The chemical problem here is a surface with little to grip. This face of the target, a dihydrodipicolinate synthase family protein, offers small alanines along a helix, glycine-rich loops with exposed backbone, and charged side chains at the edges. A binder must cover the shallow greasy patches while giving the charges and bare backbone suitable partners.

The binder is a nanobody, a single antibody domain that reaches its target mainly through three loops, CDR1 to CDR3. Each round applies one or more edits to the incumbent, the best design so far. Structures and binding outcomes alike are computer estimates drawn from predicted interfaces; nothing has been measured, and whether any design truly binds is unknown.

Residues are numbered sequentially along each chain, not by an antibody scheme.

Target sequence: MTGAVRELAREVHGHGKPISAAVFPTPAIARRLVRQAWDEWPLDRVFPMLYHSFYLEDIPWIGDGVRAGAAALGSTPLNAGLYLPALDPPRLGAAITTAREAGADGVSLFEMHGLTDDHLVALRDALG
Starting nanobody: QVQLVESGGGLVQAGGSLRLSCAASGFTSRIVIMGWYRQAPGKEREFVAAIHVKGGSTYYADSVKGRFTISRDNAKNTVYLQMNSLKPEDTAVYYCAVKRRNSPGGFELPVYWGQGTQVTVSS

In silico complex, binder last:
Amino acid sequence: MTGAVRELAREVHGHGKPISAAVFPTPAIARRLVRQAWDEWPLDRVFPMLYHSFYLEDIPWIGDGVRAGAAALGSTPLNAGLYLPALDPPRLGAAITTAREAGADGVSLFEMHGLTDDHLVALRDALG
Amino acid sequence: QVQLVESGGGLVQAGGSLRLSCAASGFTSRIVIMGWYRQAPGKEREFVAAIHVKGGSTYYADSVKGRFTISRDNAKNTVYLQMNSLKPEDTAVYYCAVKRRNSPGGFELPVYWGQGTQVTVSS
Repeated sequence: MTGAVRELAREVHGHGKPISAAVFPTPAIARRLVRQAWDEWPLDRVFPMLYHSFYLEDIPWIGDGVRAGAAALGSTPLNAGLYLPALDPPRLGAAITTAREAGADGVSLFEMHGLTDDHLVALRDALG
Repeated sequence: QVQLVESGGGLVQAGGSLRLSCAASGFTSRIVIMGWYRQAPGKEREFVAAIHVKGGSTYYADSVKGRFTISRDNAKNTVYLQMNSLKPEDTAVYYCAVKRRNSPGGFELPVYWGQGTQVTVSS
């Protein structure tokens, strides 16, 4: 898989364009479950799917995942992928703050159908 | 800007030890991660070890676990890499890096690199 990703990235960069991917939660989990070594991929941004409820985990696990990924990636920015249906507005705020403090360069929200005005307030408050 | 000064590199025989130091100066507030990366000739720069400033959590590449230890001196904004049981495969230029947030509430986390220090492990 890594060889194919390197070839694809070379093609995209040859056209002066960025490449990014959504990936499994941490380099360790991705290697264990799907043999995905995404920390070694020449991506321009990485979106770990830190969907805590899928793993029967809570918000601190999101922080753990961001810390591991951000440490491994060097200069490549990491945006924490968050699962909105498992995050009511106060918990969305906590997840964003946790991801930021752990070293994320941003967040990505999935699925937007569940986004409410209270979520937007929590988002604004967590961003400052 | 953040300035990084590395020291402690050199030539050492296999099985030996070295201790790398990296002192951060300038805008040292809001440092989130301090770490070490390395690049051998003809290879990509690779992760070695990192420490998070808040909480002190440490992370290591599989190739160095049990042999290398990262630590940090809060008072001096200095990160260390203790390298034990060195192997010829550890030969590389070792770079200190910090990830520092531009603003207190923002997400931007640019990386600042040191100049690198050569580590050569002879057989």

In the starting model, binder Phe107 in CDR3 sits among target Ile96, Arg100, Ala104, Asp105, Gly106 and Leu127. Binder Tyr59 and His52 in CDR2 lie against target Arg67, and binder Lys54 forms a salt bridge with target Glu101.

## Round 1: V32A, H52Y, K99S, G105L

In CDR1, Val32 only grazes target Glu101 and Gly103. His52 packs on Arg67 and hydrogen-bonds to its backbone. In CDR3, the Lys99 side chain hydrogen-bonds to the backbone of Ala70 and Gly74, while Gly105 uses its own backbone to bond Arg100.

Here the four edits together are predicted to lower binding by a large margin, so the incumbent stays. The model finds no trustworthy placement for this variant, so no new contacts can be read. One possible factor is the loss of Lys99's long, charged side chain, but the edits are not separated.

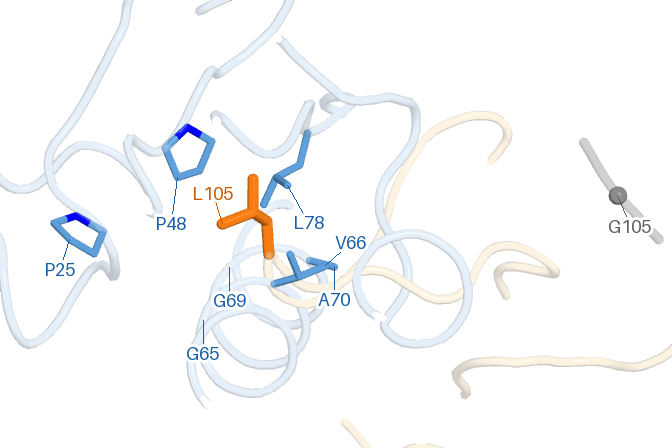
Close-up of G105L, the variant laid onto the earlier design's pose, with the old side chain gray, the new one orange and target residues blue, including Ala70, Gly69 and Leu78. The close-ups each come from a single predicted structure, whose polar contacts are dashed; the text counts only contacts that most of the models share.

## Round 2: Y59I, P104I, F107E, E108P

Tyr59 packs on target Arg67, Ala68 and Ala71. Phe107 fills the pocket described above, while its CDR3 neighbors Pro104 and Glu108 lightly brush Arg100 and Asp105.

Computed for this set: much weaker binding to the target. The incumbent stays, and the variant's pose is too uncertain to interpret. F107E puts a negative charge into a largely greasy site that also holds Asp105, a plausible contributor among four changes.

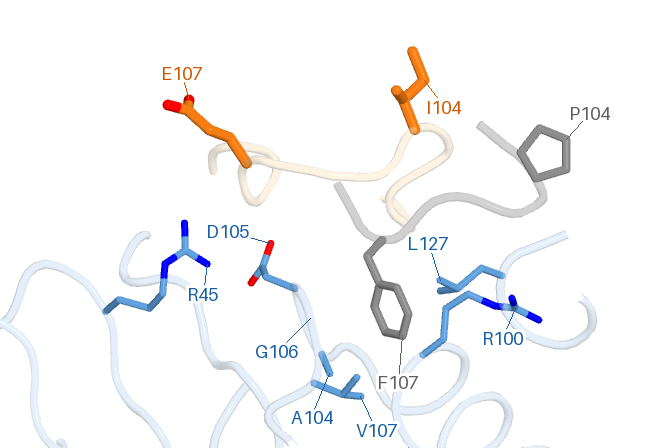
Close-up of F107E and P104I, the variant laid onto the earlier design's pose, with target Arg100, Ala104, Asp105 and Leu127 among those drawn.

## Round 3: I33V, K54S, Y59F, R101S

Ile33 in CDR1 packs on target Ala70. Lys54 pairs with Glu101, Tyr59 covers Arg67 and its alanine neighbors, and Arg101 in CDR3 packs on Arg100 while hydrogen-bonding to its backbone.

Engineered into the incumbent, these edits are predicted to loosen binding severely, and none is kept. Again no reliable pose emerges. Serine cannot replace the charge that Lys54 offers Glu101, which may matter, though the bundle hides each edit's share.

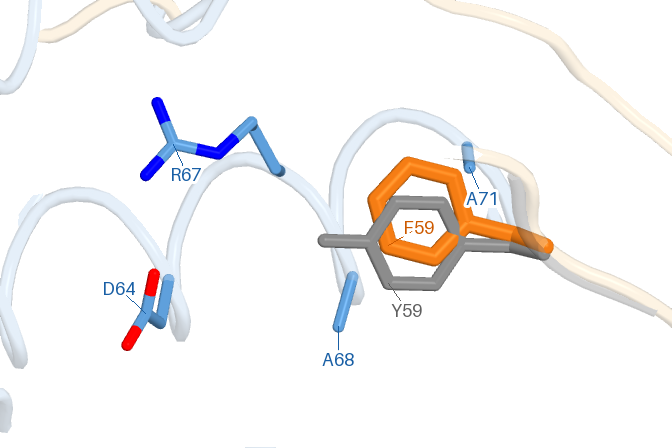
Close-up of Y59F, the variant laid onto the earlier design's pose, with target Asp64, Arg67, Ala68 and Ala71.

## Round 4: P104S

Pro104 sits in CDR3, just grazing target Arg100.

Here P104S is predicted to raise binding, and it is carried forward. Ser104 itself holds no lasting contact with the target, but the nearby Arg101 side chain gains a hydrogen bond to the backbone of Ala104. Proline is unusually rigid, so its removal may let the loop settle better.

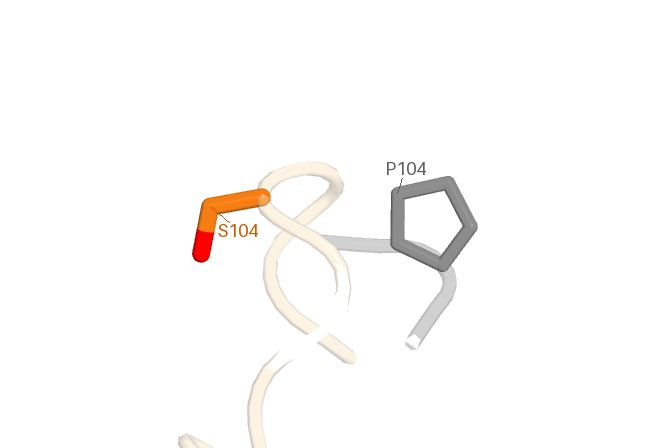
Close-up of P104S, with the old binder laid onto the new pose and no target residue close enough to be drawn.

## Round 5: H52F

His52 still packs on target Arg67 and hydrogen-bonds to its backbone.

Computed for H52F: essentially unaltered binding to the target, so the incumbent keeps His52. Phe52 gives up the hydrogen bond but still packs on Arg67. The shared aromatic ring probably preserves enough of the contact to offset the lost polarity.

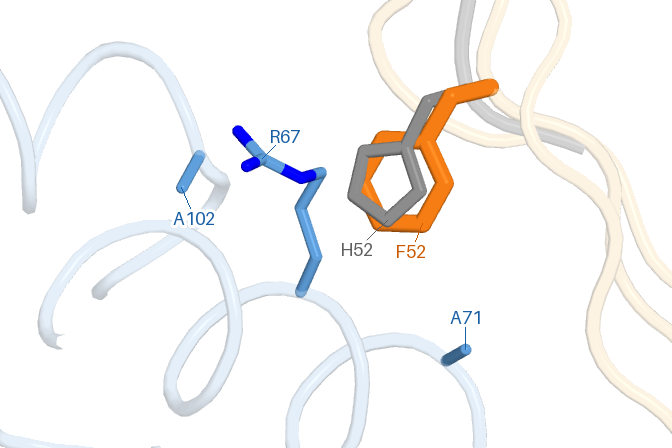
Close-up of H52F, with target Arg67, Ala71 and Ala102.

## Round 6: S103G

Binder Ser103, in CDR3, has no steady contact with the target.

Engineered into the incumbent, S103G is predicted to loosen binding, so Ser103 stays. Gly103 now grazes target Arg100, which does not explain the loss. Glycine's extra flexibility may leave the loop less well ordered.

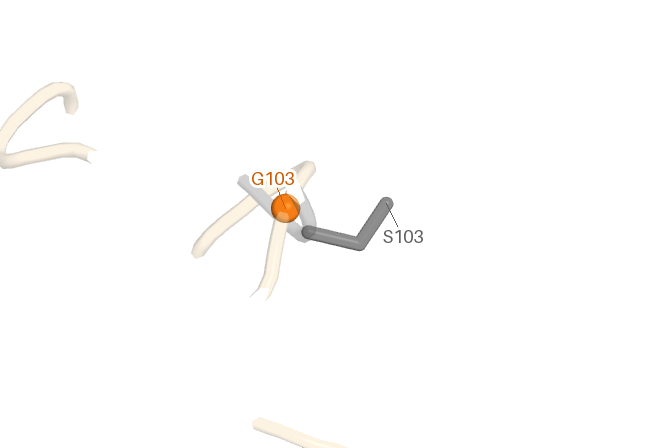
Close-up of S103G, with no target residue close enough to be drawn.

## Round 7: I33R, Y59V, R101K, F107A

Ile33 packs on Ala70 and Tyr59 on Arg67, Ala68 and Ala71. Arg101 hydrogen-bonds to the backbone of Arg100 and Ala104, despite lying close to Arg100's like charge. Phe107 occupies its pocket, now also touching Val107.

Here the set is predicted to lower binding drastically, and the incumbent is unchanged. No dependable pose remains to compare. Alanine is far too small to fill the space Phe107 occupies, a likely but unisolated part of the loss.

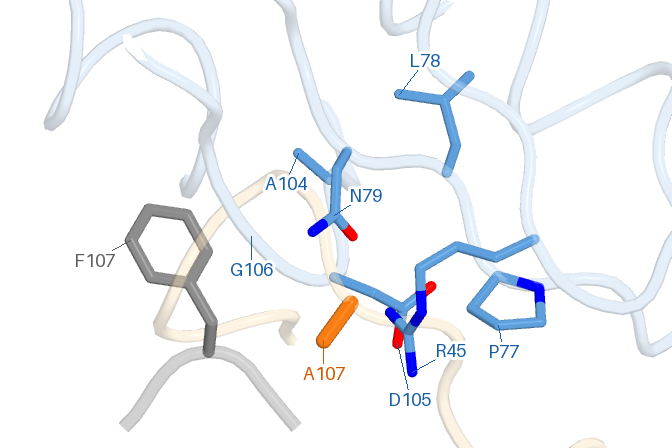
Close-up of F107A, the variant laid onto the earlier design's pose, with target Arg45, Pro77, Ala104, Asp105 and Gly106 among those drawn.

## Round 8: V32I, I33F, H52F, L109V

Val32 skims target Glu101, Ala102 and Gly103; Ile33 packs on Ala70; His52 engages Arg67. Leu109, in CDR3, packs on Gly103 and hydrogen-bonds to Asp105 through its backbone.

Computed for this combination: tighter binding to the target, and all four edits are carried forward. Ile32 now packs on Gly103, Phe33 spans Ala70 and Ala71, and Phe52 covers Arg67 and Ala71. Val109 keeps the backbone bond but loses the packing, and framework Tyr37 gives up its contacts with Leu73. Larger greasy side chains over the alanines may outweigh those losses. H52F alone was neutral on this same incumbent, so the gain seems to need the other edits, singly or together.

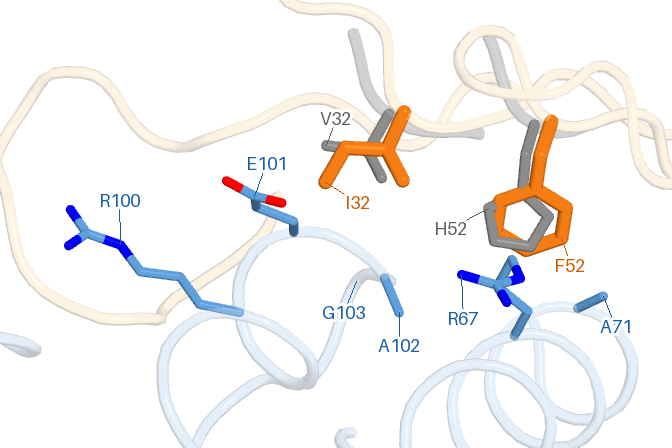
Close-up of H52F and V32I, with target Arg67, Ala71, Arg100, Glu101, Ala102 and Gly103.

## Round 9: K99Y

In the incumbent, Lys99 forms a salt bridge with target Asp105 and hydrogen-bonds to the backbone of Gly103.

Engineered into the incumbent, K99Y is predicted to loosen binding dramatically, so Lys99 stays. The variant has no settled pose. Tyrosine lacks the positive charge that answers Asp105, and this time no other edit shares the blame.

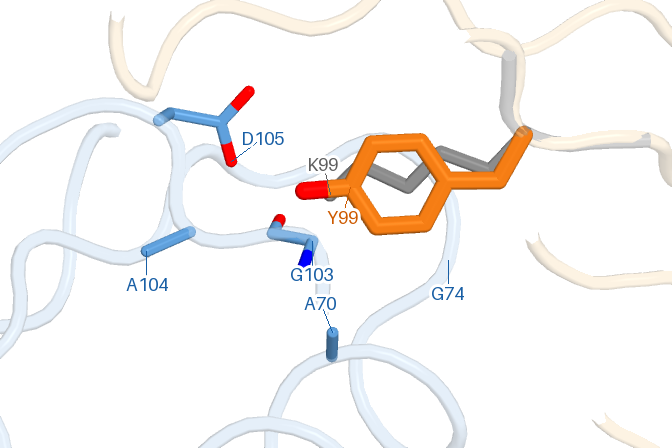
Close-up of K99Y, the variant laid onto the earlier design's pose, with target Ala70, Gly74, Gly103, Ala104 and Asp105.

## Round 10: F33H, K99T, F107Y, E108F

Phe33 packs on Ala70 and Ala71, Lys99 holds Asp105, and Phe107 fills its pocket. Glu108 pairs with target Arg45, though Asp105's like charge is nearby.

Here the four edits are predicted to lower binding heavily, and all are dropped. The pose is again unreliable. K99T removes the same charge as the previous round's edit, a probable factor, while the cost of F107Y stays unknown.

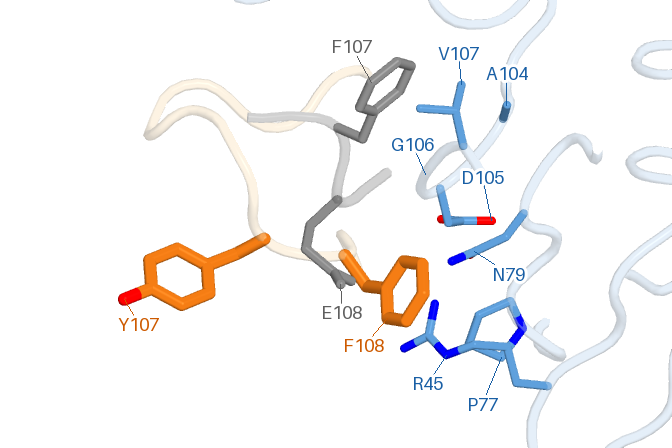
Close-up of F107Y and E108F, the variant laid onto the earlier design's pose, with target Arg45, Ala104, Asp105 and Val107 among those drawn.

## Round 11: P110K

Pro110, near the end of CDR3, has no steady contact with the target.

Computed for P110K: tighter binding to the target, and the edit is carried forward. Lys110 does not touch the target either. Instead, the backbones of Ser104 and Gly106 gain hydrogen bonds to Arg100, and Gly106 also bonds with the backbone of Leu127, while Val109 loses its bond to Asp105. Losing another rigid proline may help the loop adjust.

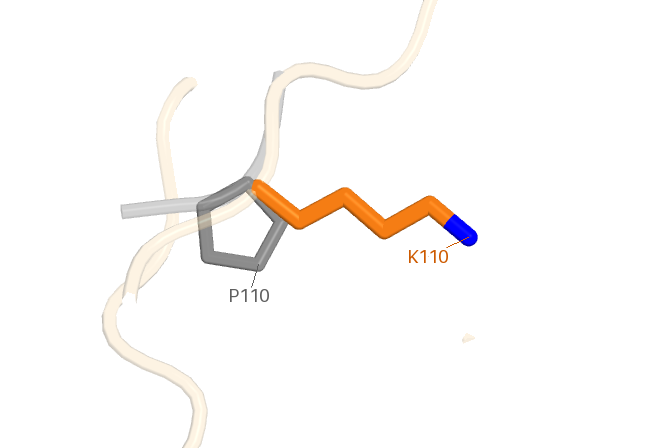
Close-up of P110K, with no target residue close enough to be drawn.

## Round 12: F52M

Phe52 packs on target Arg67 and Ala71.

Engineered into the incumbent, F52M is predicted to loosen binding, so Phe52 stays. Met52 still packs on Arg67 but loses Ala71. Its narrow, flexible chain probably covers this surface less well than a flat ring.

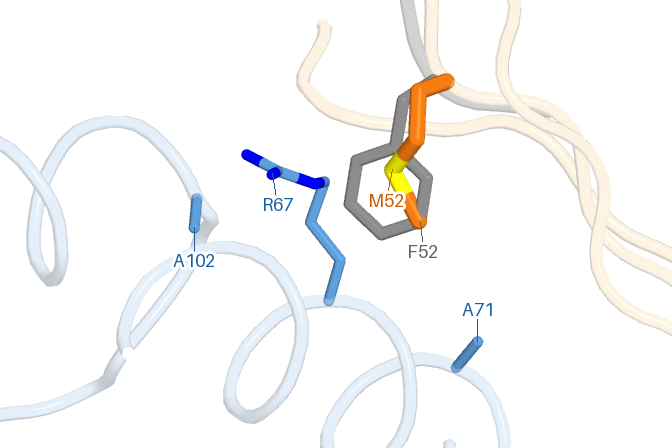
Close-up of F52M, with target Arg67, Ala71 and Ala102.

## Round 13: F52Y, Y59S, K99R, F107R

Phe52 covers Arg67 and Ala71. Tyr59 packs on Arg67 and Ala68 and hydrogen-bonds to Arg67. Lys99 pairs with Asp105, and Phe107 fills its pocket.

Here the set is predicted to lower binding very strongly, and the incumbent holds. No pose can be trusted. F107R brings a positive charge close to target Arg100, which may repel it; K99R and F52Y cannot be judged from this mixture.

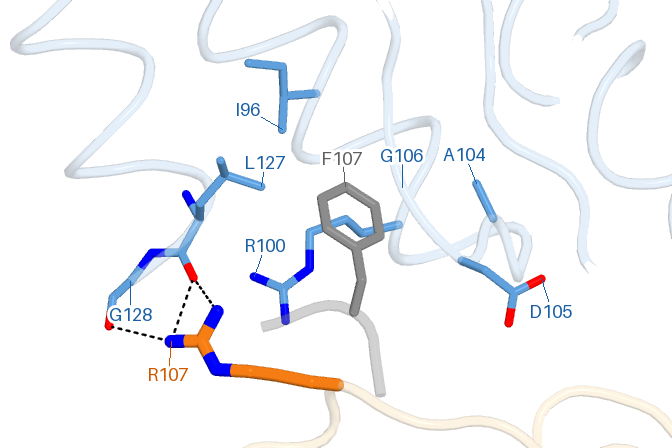
Close-up of F107R, with target Ile96, Arg100, Ala104, Asp105, Gly106, Leu127 and Gly128.

## Round 14: F52L

Phe52 again starts out packed on Arg67 and Ala71.

Computed for F52L: far weaker binding to the target, so the edit is rejected. Leu52 keeps only Arg67. Nearby, Lys54 loses its salt bridge with Glu101 and Tyr59 its packing on Arg67. Leucine has no aromatic ring to spread over Arg67, a likely part of the cause.

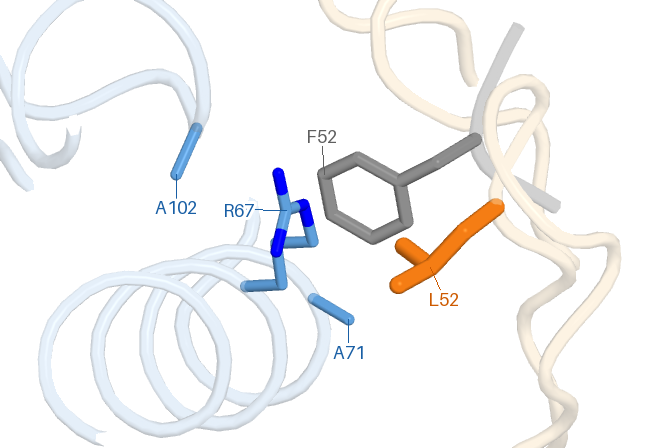
Close-up of F52L, with target Arg67, Ala71 and Ala102.

## Round 15: F33L, Y59L, S103G, F107D

Phe33 packs on Ala70 and Ala71, Tyr59 engages Arg67 and Ala68, Ser103 grazes Arg100, and Phe107 fills its pocket.

Engineered into the incumbent, these edits are predicted to loosen binding, and none is kept. Leu33 retains only Ala70, Leu59 only Arg67, and Gly103 touches nothing steadily. Asp107 gains a salt bridge with Arg100, while Lys99 leaves Asp105 for the backbone of Ala70, Leu73 and Gly74. The new charge pair probably cannot repay the greasy packing given up.

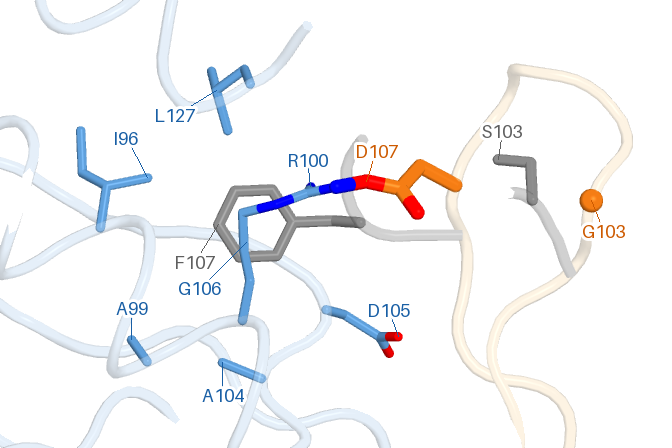
Close-up of F107D and S103G, with target Ile96, Ala99, Arg100, Asp105 and Leu127 among those drawn.

## The final design

The overall best is the incumbent from round 11, carrying V32I, I33F, H52F, P104S, L109V and P110K. It is predicted to bind far better than the start, though confidence in its modelled interface is only moderate.

Final nanobody: QVQLVESGGGLVQAGGSLRLSCAASGFTSRIIFMGWYRQAPGKEREFVAAIFVKGGSTYYADSVKGRFTISRDNAKNTVYLQMNSLKPEDTAVYYCAVKRRNSSGGFEVKVYWGQGTQVTVSS

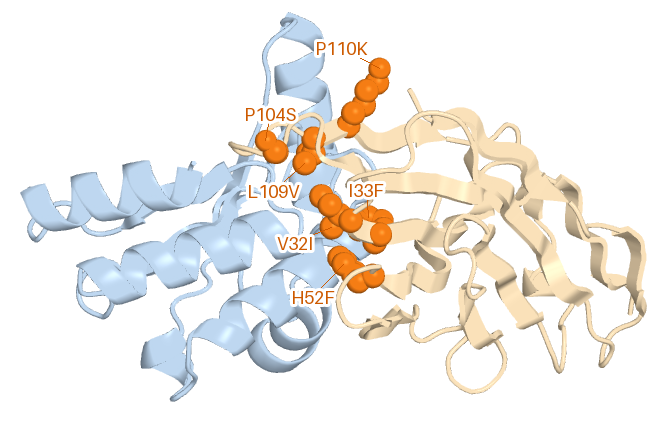
The whole final complex, target pale blue and binder pale orange, with the side chains that differ from the start as orange spheres.

## What this target wants from a binder

The predictions favor a greasy, aromatic core with well-placed charges around it. At 107, keep phenylalanine: every set that replaced it fared worse, though never in isolation. At 52, an aromatic ring suits Arg67 and Ala71; methionine and leucine, each tested alone, are disfavored. At 33, phenylalanine covers the alanines, and at 32, isoleucine reaches Gly103, but both arrived in a group.

Lysine at 99 is the clearest charged requirement, facing Asp105; arginine there remains unresolved. Lysine at 54 suits Glu101, and tyrosine at 59 suits Arg67, with support only from mixed sets and modelled contacts.

In CDR3, serine at 104 and lysine at 110 are favored over proline, and serine at 103 over glycine, even though these side chains make little or no contact themselves. Avoid shrinking the greasy residues, removing the charge at 99, or judging a loop position only by what its side chain touches.